The target is an excisionase family DNA binding protein from Deinococcus.

Target sequence: MLNLPTPSTTPALPTYYTVEEAAEHLKVHKTMLYREIRAGRLIALQIGTKILRIAHQDLIAYIGDQTFKGGPEER

Starting binder sequence: SIEEDERIAREILRLLRQLKNTIREIRRLKRQRKNYKKEIEEVEDLIEDIDKKAKKLPPELREAFRARLNALLRELFAVLAQD

Every structure and binding change here is a computational prediction, not an experimental observation.

The first mutant swaps Arg66 to Lys in the binder's third helix, and it appears in the model to enhance binding. Arginine forms a salt bridge with the target's Glu21. Lysine keeps that bridge and also packs against the glutamate, perhaps a snugger fit for the same charge. This mutant becomes the current lead.

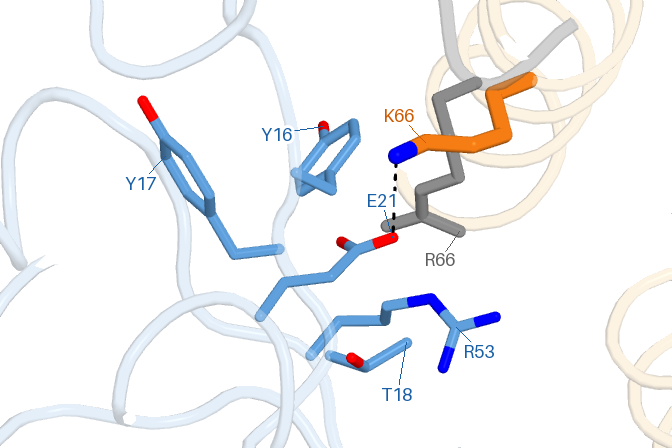
Arg66 to Lys near the target's Glu21, with the old side chain gray, the new one orange and target residues blue. The close-ups each come from a single predicted structure, whose polar contacts are dashed; only those that persist from model to model count as bonds in the text.

I'd call Glu44 to Ala, in the binder's second helix, a predicted winner. Glutamate lies against the target's Ile47, Gly48, Lys50 and Ile51 and hydrogen-bonds to Thr49 and the nearby backbone. Alanine touches only the target's Ile47, but the binder's Glu41 now takes over the Thr49 hydrogen bonds, suggesting that the smaller residue lets this loop settle differently. The swap is kept.

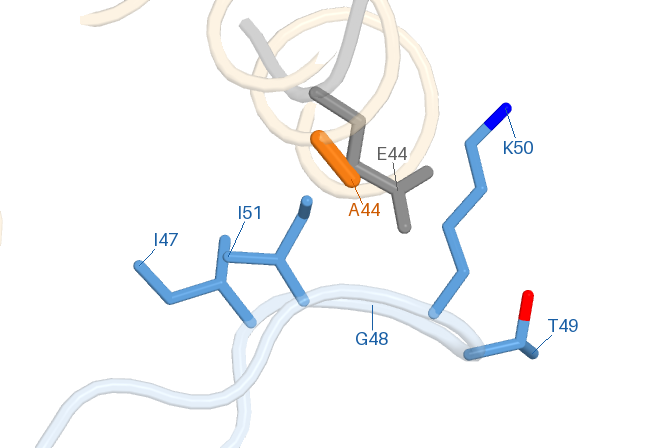
Glu44 to Ala beside target residues Ile47 through Ile51.

According to the prediction, Arg74 to Pro makes the binder worse at holding the target. Arginine rests on the target's Leu13, Pro14 and Tyr16 and hydrogen-bonds to the Pro14 backbone. Proline reaches only Tyr16 and probably strains the third helix. The current lead stands.

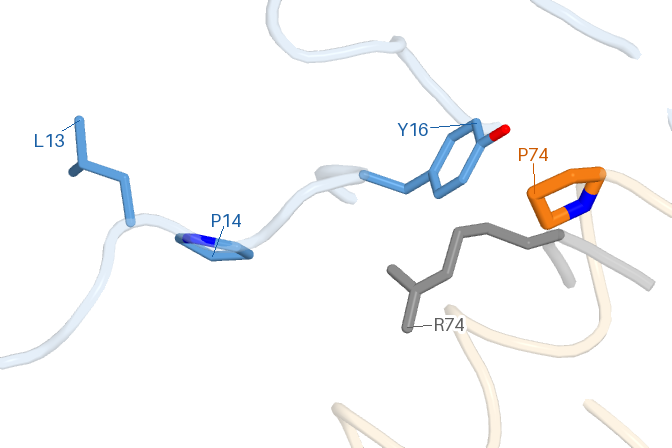
Arg74 to Pro with the target's Leu13, Pro14 and Tyr16.

Computed binding after Asp51 to Arg, Lys55 to Asn and Leu73 to Val is far weaker, and the model cannot place the mutant reliably. In the current lead, Asp51 pairs with the target's Arg53, Lys55 pairs with its Glu20, and Leu73 sits against its Tyr16 and Arg53. Reversing one charge, erasing another and shortening the leucine could each hurt.

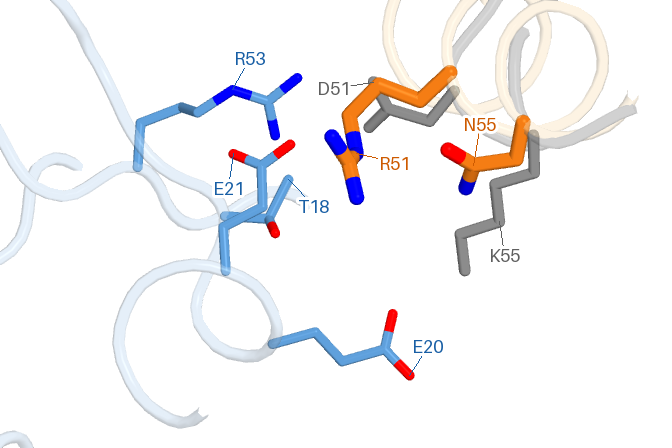
Asp51 to Arg and Lys55 to Asn, overlaid on the earlier pose near the target's Glu20 and Arg53.

In the mutant with Glu48 to Arg, Leu76 to Arg and Phe77 to Val, the predicted interaction is greatly weakened. Position 48 trades a salt bridge with the target's Lys50 for a like charge beside it. Arg76 gives up leucine's contact with the target's Ile47, and Val77 keeps only Leu45 from phenylalanine's patch of Tyr16, Leu45 and Ile47. The binder also shifts, so the blame is hard to divide.

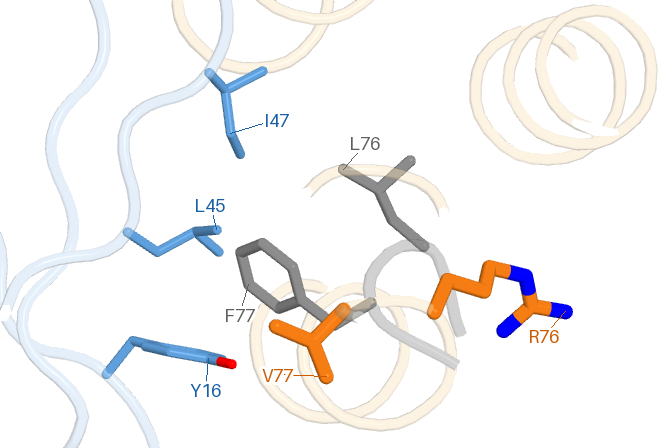
Phe77 to Val and Leu76 to Arg with the target's Tyr16, Leu45 and Ile47.

Modeled next are Glu41 to Lys, Asp51 to Asn and Ala67 to Gly, which together appear to impair binding severely. No trustworthy pose emerges. The swaps remove the glutamate that holds the target's Thr49 and the charge that pairs with its Arg53. Ala67 has no lasting target contact, though glycine may loosen the helix.

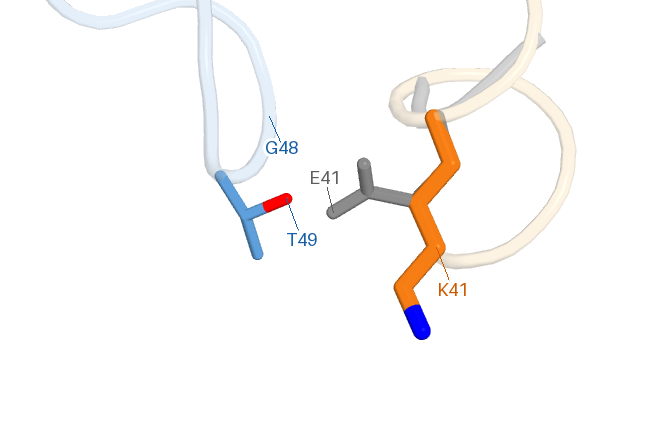
Glu41 to Lys, overlaid on the earlier pose by the target's Gly48 and Thr49.

I'd call the binder's Ile47 to Val a predicted loser. This second-helix isoleucine touches the target's own Ile47 and its Ile51, while valine reaches only Ile51. A single methyl group seems to matter against these hydrophobic strand residues, so isoleucine stays.

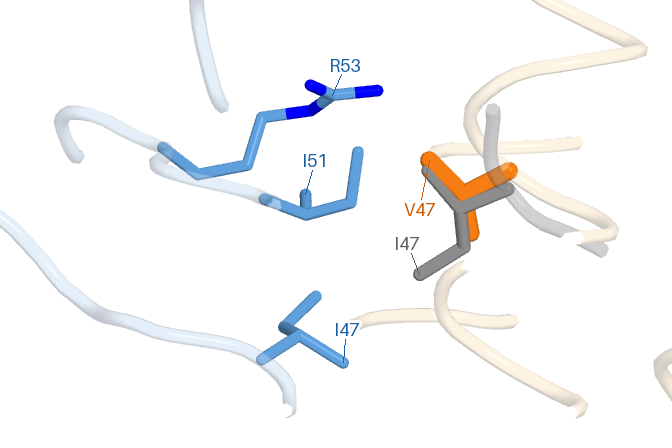
The binder's Ile47 to Val facing the target's Ile47, Ile51 and Arg53.

By the model's account, Glu41 to Lys, Arg74 to Met and Leu76 to Asp make the binder much worse at holding the target. Lys41 lets go of the target's Gly48 and Thr49, and Met74 touches Thr15 in place of Leu13, Pro14 and Tyr16. Asp76 loses the target's Ile47, as does neighboring Phe77. A charge is probably a poor match for that greasy surface.

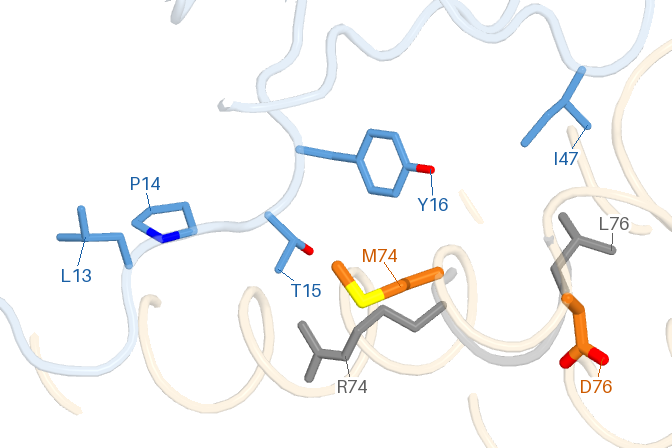
Arg74 to Met and Leu76 to Asp with target residues Leu13 through Tyr16 and Ile47.

Predicted binding after Arg74 to Tyr, Leu76 to Ile and Leu80 to Gln is stronger. Tyrosine keeps arginine's packing on the target's Leu13 and Pro14, while the binder's Asn70 picks up the hydrogen bond to the Pro14 backbone. Ile76 stays on the target's Ile47, now joined by the binder's Ile40 and Val43. Gln80 hydrogen-bonds to the target's Gln46 backbone, where leucine had no stable contact. No one swap can claim the gain, and all three enter the current lead.

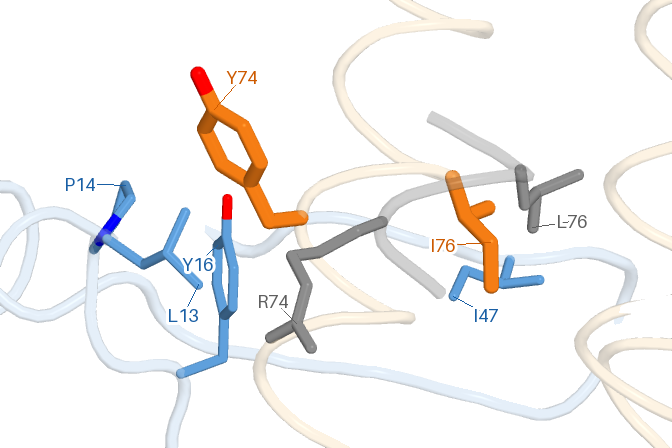
Arg74 to Tyr and Leu76 to Ile with the target's Leu13, Pro14, Tyr16 and Ile47.

With Ala64 to Gly, Lys66 to Arg and Leu73 to Pro, the modeled interaction is sharply weakened. Position 64 stays off the target and Arg66 still pairs with its Glu21, but Pro73 abandons its Tyr16 and Arg53. The pose moves, and the bridge from Lys55 to the target's Glu20 breaks. Proline and glycine may both be unsettling the third helix.

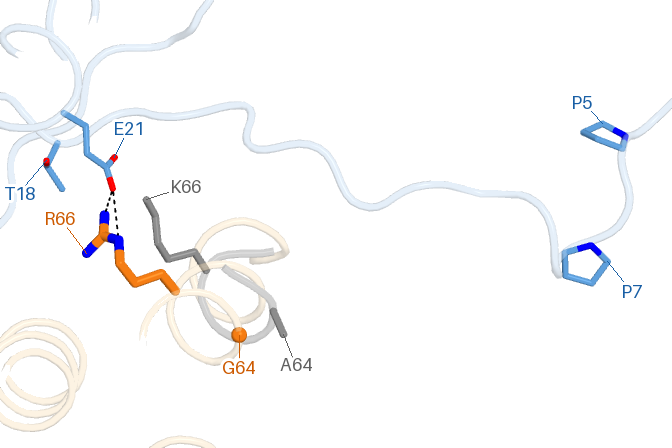
Lys66 to Arg and Ala64 to Gly near the target's Pro5, Pro7, Thr18 and Glu21.

What is modeled now is Asp45 to Glu, and it appears to leave binding about the same. Aspartate's salt bridge with the target's Lys50 fades to a glancing contact, possibly tolerable because the binder's Glu48 also pairs with that lysine. The current lead keeps aspartate.

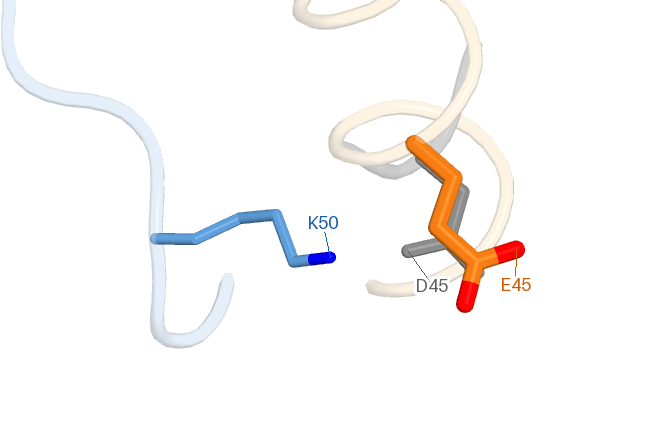
Asp45 to Glu beside the target's Lys50.

I'd call the combination of Val43 to Met, Ala44 to Trp and Leu69 to Tyr a heavy loser in the prediction. Met43 only grazes the target's Ile47, which valine packed against, and Trp44 lands on Gly48 instead of Ile47. Tyr69 gains a hydrogen bond to the target's Arg53, but Glu41 loses Gly48 and the Thr49 backbone. The added bulk may crowd the loop.

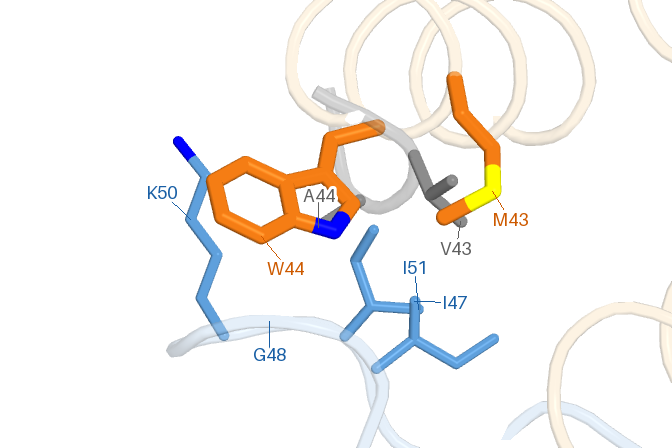
Ala44 to Trp and Val43 to Met with the target's Ile47, Gly48, Lys50 and Ile51.

According to the prediction, Ala64 to Leu makes the binder no better or worse at holding the target. Neither side chain makes a persistent target contact, so the extra hydrophobic surface seems to go unused. Alanine stays.

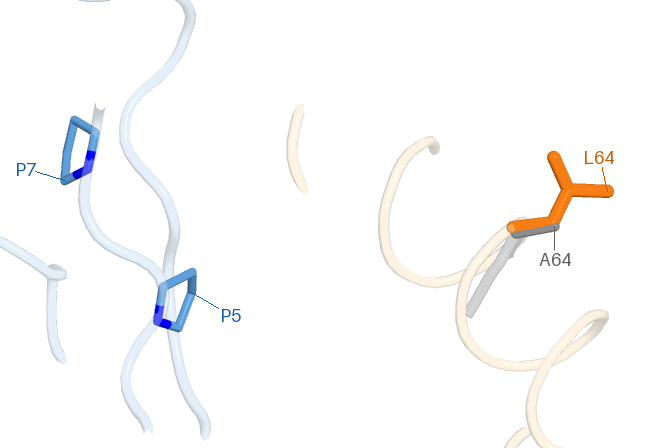
Ala64 to Leu with the target's Pro5 and Pro7.

Expected binding after Leu69 to Val is weaker. Leucine merely brushes the target's Arg53 and valine falls short of it, which hardly explains the drop. The binder's Ile47 also loses the target's Ile47, and Glu48 stops packing on its Lys50, so Leu69 may help position the second helix. It is retained.

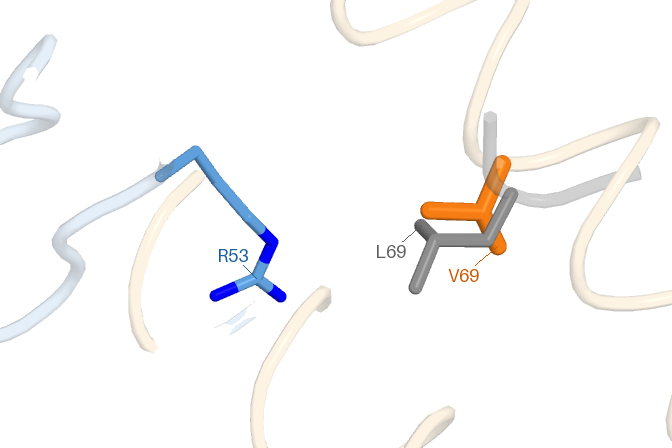
Leu69 to Val near the target's Arg53.

In the Phe65 to Leu mutant, the predicted interaction is essentially preserved. Neither residue engages the target steadily, and the current lead is unchanged.

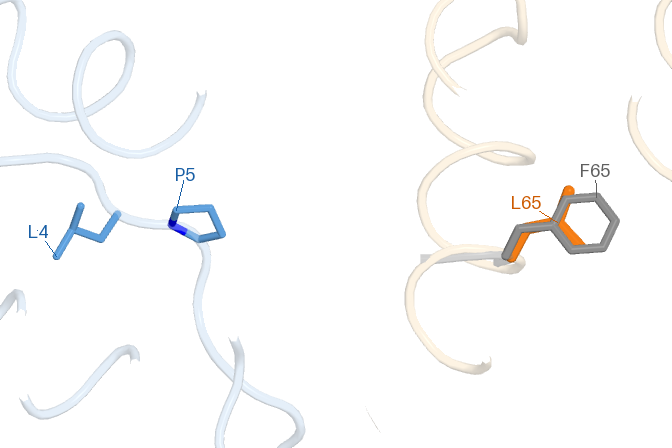
Phe65 to Leu with the target's Leu4 and Pro5.

Modeled together, Ala44 to His, Ile47 to Tyr and Asn70 to Thr appear to impair binding badly, leaving no dependable pose. Two rings replace side chains that fit against the target's Ile47, and threonine may be too short for asparagine's hydrogen bonds to the target's Pro14 and Tyr16 backbone. Their separate effects are unknown.

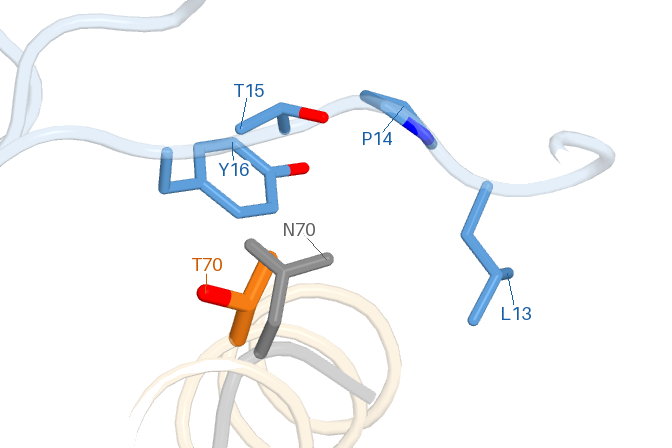
Asn70 to Thr, overlaid on the earlier pose beside target residues Leu13 through Tyr16.

The best design overall carries Glu44 to Ala, Arg66 to Lys, Arg74 to Tyr, Leu76 to Ile and Leu80 to Gln, and is predicted to bind far better than the start.

Final binder sequence: SIEEDERIAREILRLLRQLKNTIREIRRLKRQRKNYKKEIEEVADLIEDIDKKAKKLPPELREAFKARLNALLYEIFAVQAQD

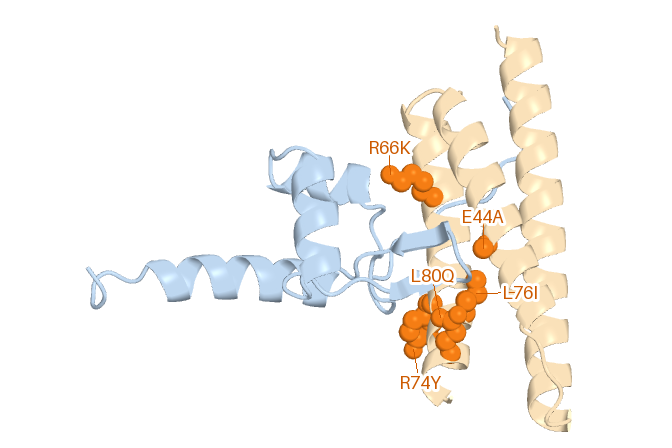
The final complex, with the target pale blue, the binder pale orange and the changed side chains as orange spheres.

The predictions favor a close hydrophobic fit around the target's Ile47, supplied by the binder's Ile40, Val43, Ala44, Ile47, Ile76 and Phe77. Position 44 does best small, while 47 prefers isoleucine to valine. The binder's Leu73 and Phe77 cover the target's Tyr16, Tyr74 rests on its Leu13 and Pro14, and Leu69 is worth keeping despite its slight contact.

Around that core, the favored design matches charges: acids at binder positions 45 and 48 for the target's Lys50, an acid at 51 for its Arg53, and lysines at 55 and 66 for its Glu20 and Glu21. Polar side chains at 41, 70 and 80 hydrogen-bond to the target's backbone.

The predictions argue against proline in the third helix and, less certainly because these swaps came in groups, against reversed charges, a charge at 76 and bulky rings at 44 or 47. Positions 64 and 65 tolerate leucine but gain nothing from it.